# Substitutions in a minibinder against a DUF4440 domain-containing protein

The target is a DUF4440 domain-containing protein from Flavobacteriales, and the sequence used here may be a single domain of it. Its site combines a helical surface rich in charged residues with strands that carry several aromatic side chains.

Target sequence: MNKTLFLLLLPLLAFSQHPRNMEARKKADTEMIDLLENYGKAYEYEDFESISNYFDYPTTFKAPIGNSILKDKEELIEFYKVARSPVVVGDDYWYSLYKEIKPIWINKDLCILDAFYNRYGKKYNLVTEGRALYMFRKTENGWKIFDVTIVQ

Starting binder, 66 residues: SEFLEVIKTLAEKDQERAESLLKQFEDFKARLMKKEGLSEADAEEIAGEIFDAAFADLIETIKAEQ

The predicted pose of the binder on its target:
């Protein structure tokens, strides 16, 4: 095969793969978005046992006020009990809504979800707007969070 | 609600995103009914106000493309 013919084939291969890659990417994006939304409902209901099943261990939680390394399920549950306590979130946090979840794929086994969320009180008032980066890796037990970074 | 109106238009361009957003709305409405004991009509009104505000930029963009 001469070099000229080979070079003419490369664009066709790239074009042929693009539509299939787009459909697979949209399905993968939807899967990850649904996963985080379900985590968000567990968080809203203070279901700490369910929350802990979304994580791979050890995991890191990073915020402007400090960083934590949580080595296992028990430490994660205790961390979230404090984080959801009235001392930290107040008494008027009742609903959560993810306004936007943007998947950022690093490779087929590593995805960062850049998430924008609102929190509402019992009177449906907006209490907080926030942003967090959720780093997910694919494990033998499914996609699991191993780093959460709160963004200001 | 303007949110529910524009979701129909969005479905013509991006059905998967429209379905995901509608699922979020219905889930939120269901949580209002469960946690507050609201009727479906009252829950839909409140969820509509919340989603109209939360997705105001999306709503404006979709309507401008019409």
């Amino acid at each position: 095969m001469n070099k000229t013919l080979f070079l003419l084939l490369l664009p066709l291969l790239a074009f042929s793969q693009h539509p299939r890659n787009m459909e697979a990417r949209k399905k993968a994006d939807t899967e990850m978005i649904d996963l985080l939304e379900n985590y968000g409902k567990a968080y809203e209901y203070e279901d700490f046992e369910s929350i802990s099943n979304y994580f791979d261990y050890p995991t890191t939680f990073k915020a402007p006020i400090g960083n934590s390394i949580l080595k296992d399920k028990e430490e994660l549950i205790e961390f979230y009990k404090v984080a959801r306590s009235p001392v930290v979130v107040g008494d008027d946090y009742w609903y959560s809504l993810y306004k936007e979840i943007k998947p950022i794929w690093i490779n087929k086994d590593l995805c960062i979800l850049d998430a924008f969320y609102n929190r509402y009180g019992k009177k449906y008032n907006l209490v907080t707007e926030g942003r967090a980066l959720y780093m997910f890796r694919k494990t033998e037990n499914g996609w699991k969070i191993f780093d959460v970074t709160i963004v200001q | 609600s303007e949110f529910l109106e524009v979701i129909k238009t969005l479905a013509e361009k991006d059905q998967e995103r429209a379905e995901s957003l509608l699922k979020q709305f219905e889930d939120f409405k269901a949580r209002l009914m469960k946690k507050e004991g609201l009727s479906e009509a009252d829950a839909e009104e409140i969820a509509g106000e919340i989603f109209d505000a939360a997705f105001a930029d999306l709503i404006e963009t979709i309507k401008a493309e019409q």

All structures and binding outcomes described here are computed, and none has been measured.

In the starting design, binder helix 2 runs past target T30, E37, K41 and E44 and reaches W94 and Y95. Binder helix 3 rests against target L97, K99, Y120 and Y124. Each mutant is made from the current lead, the best design so far, and compared with it.

## Helix 3 and the preceding loop

Following A54->D, the binder is predicted to hold the target far less tightly. In helix 3, binder A54 lies against target K99, whereas the aspartate hydrogen-bonds to target N118 and Y120. These bonds may not repay the cost of stripping water from a carboxylate in a space that suits a methyl group. The starting design remains the current lead.

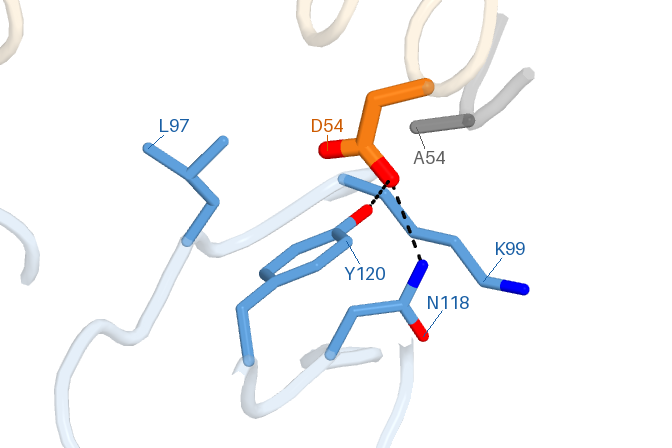
Binder A54->D, with the old side chain in gray, the new one in orange, and target L97, K99, N118 and Y120 in blue. Here and below, any dashes link polar atoms that lie close in one sampled model; a bond that most other predictions lack is treated as absent in the text.

If L38->Y is made in the binder's loop, predicted binding falls sharply. The leucine only grazes target Y124, while the tyrosine rests against it and forms a hydrogen bond. Farther away, binder R17 and K23 gain salt bridges to target E100 and D34, but binder Q24 loses its hold on target E37. That loss may outweigh the gains, although the local contacts do not explain the result. L38 is retained.

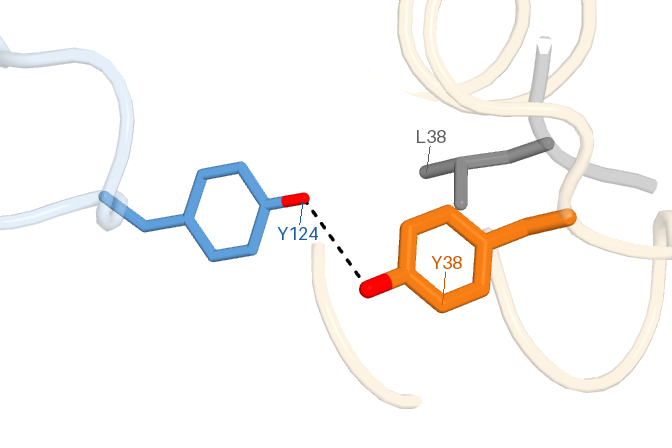
Binder L38->Y beside target Y124.

## The middle of helix 2

For F28->L, computed binding goes up. Binder F28 contacts target Y95, and the leucine reaches both W94 and Y95. Elsewhere, binder R17 gains a hydrogen bond to the backbone of target K99, while binder R31 loses contacts with target Y45 and S96. A smaller, branched hydrophobic group may fit this aromatic surface better than a rigid ring. This mutant becomes the current lead.

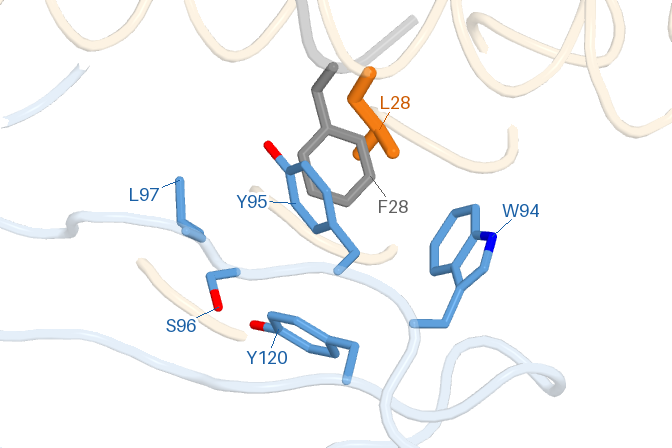
Binder F28->L with target W94, Y95, S96, L97 and Y120.

The modelled interface after D27->G is plausibly much less stable. In the current lead, binder D27 only brushes target K41, and glycine makes no lasting contact. Binder R17 loses its salt bridge to target E100, and binder K23 switches from target E37 to D34. Because glycine favors helices poorly, the penalty may come from a loosened helix 2 more than from the lost contact with K41. D27 stays.

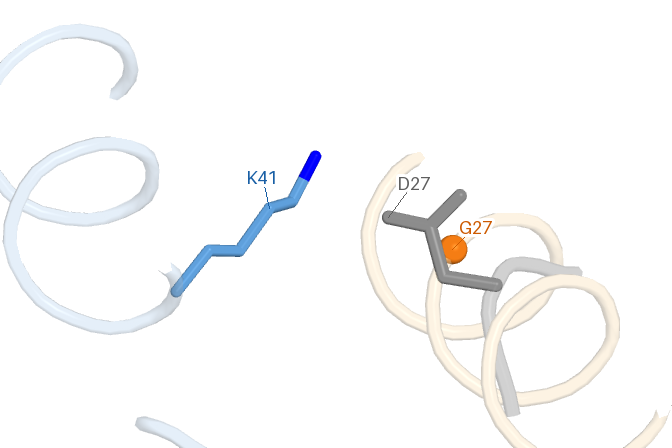
Binder D27->G near target K41.

## Helix 3 and its loop along the target strands

Following A53->Q, the binder is expected to bind about as tightly as the current lead. Binder A53 has no persistent partner, whereas the glutamine hydrogen-bonds to target Y120 and lies against Y120 and L126. Binder R31 also gains contacts, but binder R17 and S20 lose theirs with target E100 and E37, so the changes may cancel. The substitution is not carried forward.

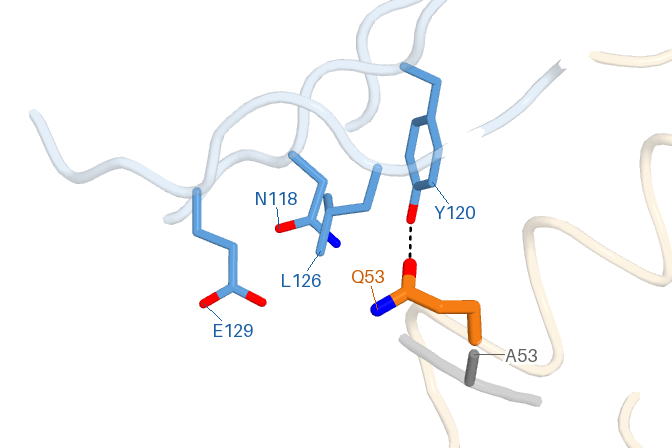
Binder A53->Q with target N118, Y120, L126 and E129.

If F55->L is made, predicted binding goes up. The phenylalanine touches target L97 and K99, and the leucine keeps only K99, while neighboring binder A54 regains its contact with that lysine. The smaller side chain may let helix 3 settle against the hydrocarbon portion of K99. This mutant, carrying F28->L and F55->L, becomes the current lead.

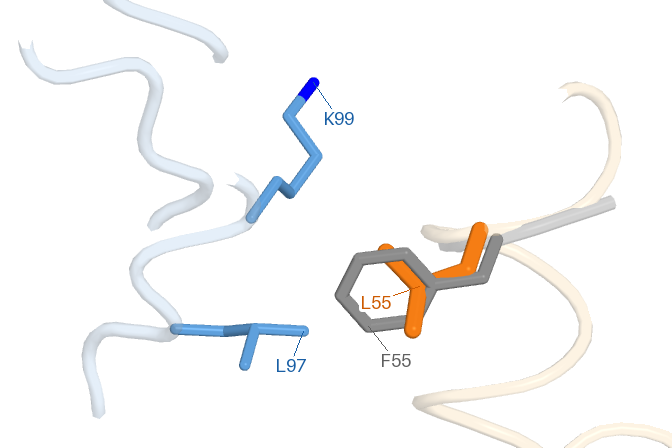
Binder F55->L beside target L97 and K99.

For A53->Q, now on the L55 background, computed binding stays about level. The glutamine again supplies a hydrogen bond to target Y120 that alanine cannot make. Such a bond may simply replace bonds to water, which would fit the neutral outcome on both backgrounds. A53 is retained.

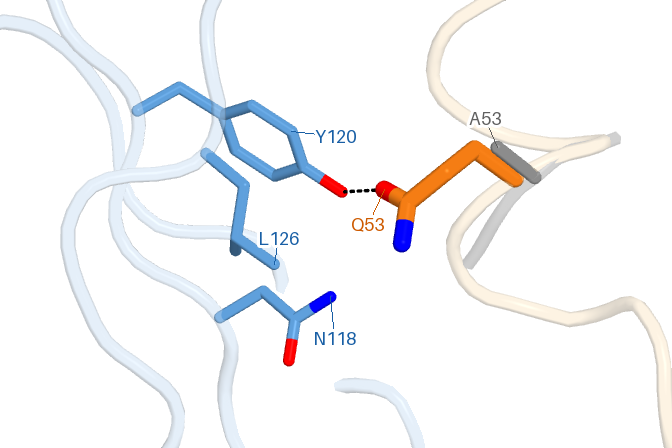
Binder A53->Q with target N118, Y120 and L126.

The interface after A54->Q is predicted to be far less stable. Binder A54 sits against target K99, but the mutant cannot be placed reliably on the target, so its contacts are unknown. Together with A54->D, this suggests that the position has little tolerance for a larger, polar side chain, whether charged or neutral. The alanine stays.

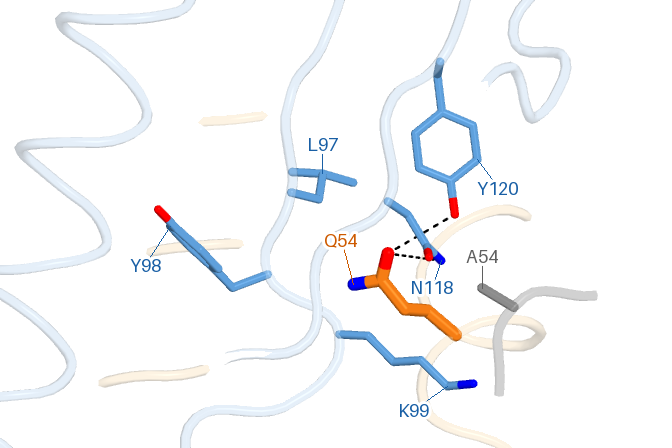
Binder A54->Q with target L97, Y98, K99, N118 and Y120.

Following L38->F, the binder is predicted to bind about as tightly as before. The ring turns the loop leucine's glancing contact with target Y124 into fuller packing, without evident benefit. Since phenylalanine is tolerated, the hydroxyl may account for the earlier tyrosine penalty, although the two mutants come from different leads. The current lead keeps L38.

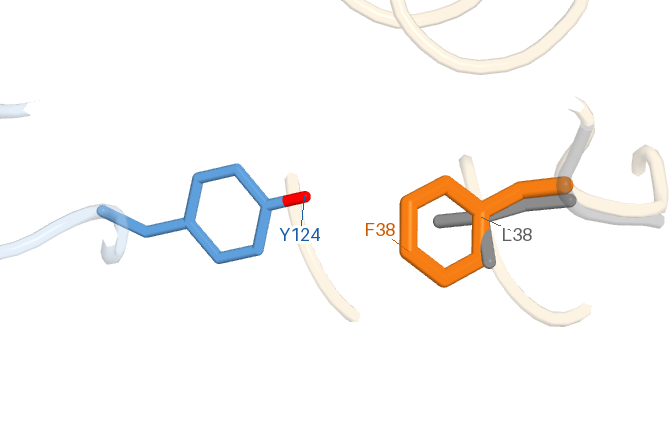
Binder L38->F beside target Y124.

## Helix 2 along the target's charged surface

If R31->N is made, modelled binding goes down. Binder R31, although close to the like charge of target K41, forms a salt bridge with target E44, lies against Y45 and W94, and hydrogen-bonds to the W94 backbone. The asparagine only skims target K41, E44 and Y45. It probably lacks the reach and charge that this position needs, and R31 is retained.

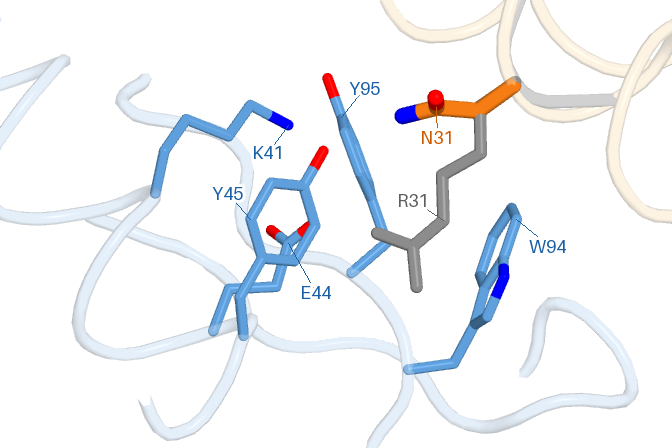
Binder R31->N with target K41, E44, Y45, W94 and Y95.

For E16->V, predicted binding goes up. Near the start of helix 2, binder E16 lies against target K26, and the valine contacts both K26 and D29. The substitution may help by adding compact nonpolar packing and by removing a negative charge near the target's aspartate. It joins F28->L and F55->L in the current lead.

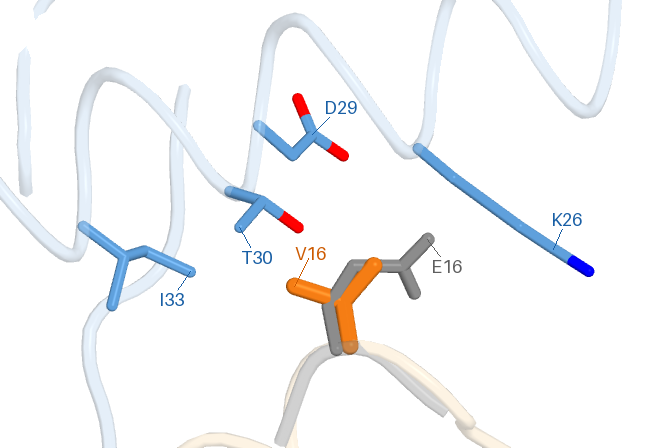
Binder E16->V with target K26, D29, T30 and I33.

The modelled interface after R31->K is plausibly as stable as before. The lysine preserves the salt bridge to target E44, the packing against Y45 and W94, and the hydrogen bond to the W94 backbone. The close approach to target K41 disappears, with no clear gain. Set beside the asparagine result, this suggests that a long, positively charged side chain is what matters. The current lead keeps R31.

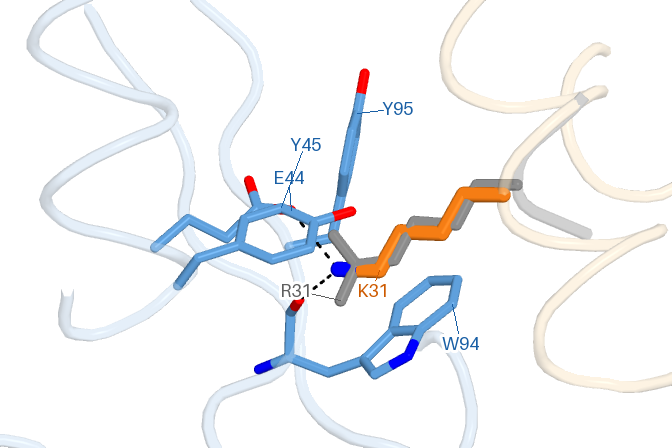
Binder R31->K with target E44, Y45, W94 and Y95.

Following Q15->K, the binder is expected to bind about as tightly as the current lead. Binder Q15 hydrogen-bonds to target K26, whereas the lysine finds no stable partner. This bond at the edge of the site therefore appears to contribute little. The substitution is not adopted.

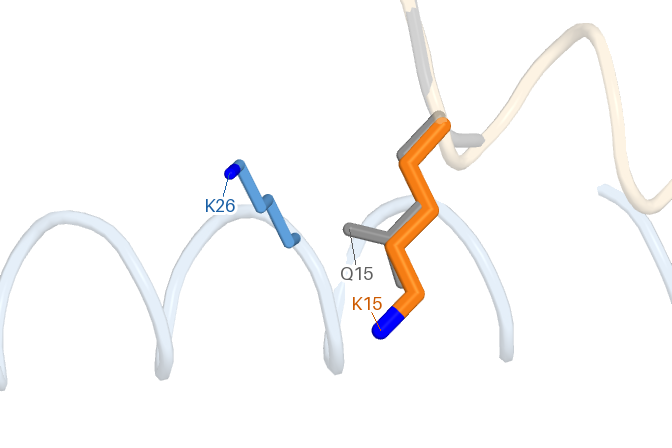
Binder Q15->K near target K26.

## Contacts across both interface helices

If L55->Y is made in helix 3, predicted binding drops steeply. The leucine contacts target K99, while the tyrosine also reaches L97 and hydrogen-bonds to the K99 backbone. Binder L21, however, loses its contact with K99. Both tyrosine and phenylalanine fare worse than leucine here, so an aromatic ring may disturb how the two helices fit around this target lysine. L55 stays.

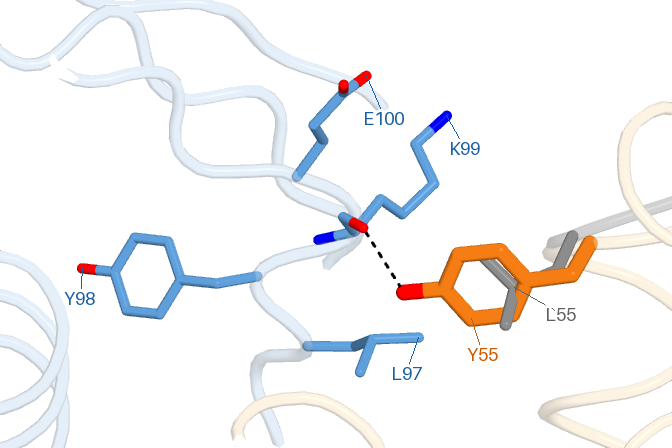
Binder L55->Y with target L97, Y98, K99 and E100.

For K23->R in helix 2, computed binding is essentially unchanged. The lysine forms a salt bridge with target E37, and the arginine bridges to both D34 and E37. Binder Q24 meanwhile loses its hydrogen bond to target E37, which may offset the added pairing. K23 is retained.

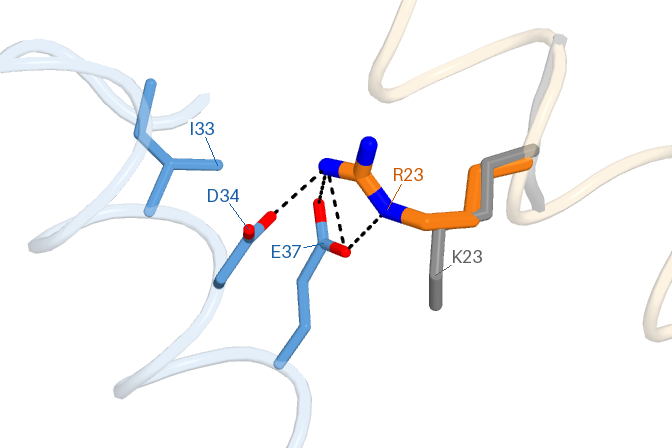
Binder K23->R with target I33, D34 and E37.

The interface after I46->V is predicted to be about as stable as before. At this helix 3 position, both side chains rest against target Y124, so the extra carbon of isoleucine seems dispensable. The current lead is unchanged.

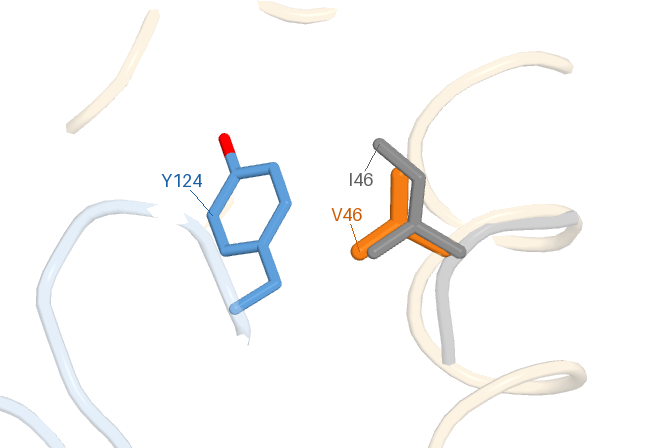
Binder I46->V beside target Y124.

## The complete interface

The best design overall carries E16->V, F28->L and F55->L. It is predicted to bind far better than the starting design, and its interface is modelled with confidence.

Final sequence: SEFLEVIKTLAEKDQVRAESLLKQFEDLKARLMKKEGLSEADAEEIAGEIFDAALADLIETIKAEQ

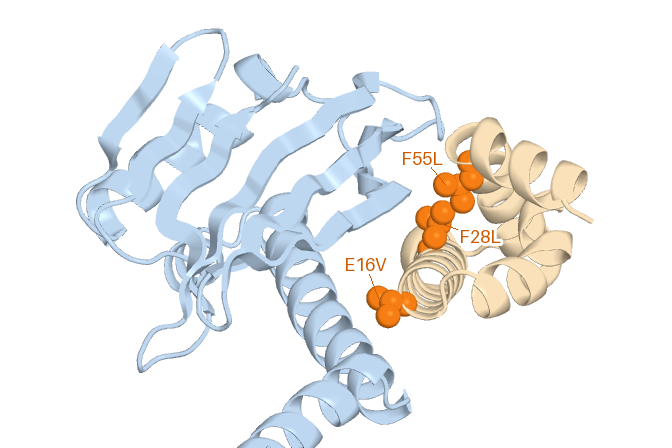
The final complex, with the target in pale blue, the binder in pale orange, and the side chains that differ from the start as orange spheres.

On binder helix 2, the predictions favor modestly sized hydrophobic residues at two places: valine at 16 against target K26 and D29, and leucine at 28 against target W94 and Y95. Position 31 suits a long cation, arginine or lysine, that reaches target E44. Binder R17, L21, Q24, L32, I50 and F51 also carry the modelled interface, but no substitution tests them directly.

On helix 3, the predictions favor alanine at 54 and leucine at 55, both against target K99. Binder positions 15, 23, 46 and 53 accept the alternatives tried, as position 38 accepts phenylalanine, without clear gain.

The predictions disfavor larger polar residues at binder position 54, aromatic rings at 55, tyrosine at 38, glycine at 27 and a short neutral side chain at 31. Across these mutants, they reward well-fitting nonpolar side chains more than side chains that add a hydrogen bond or salt bridge of their own.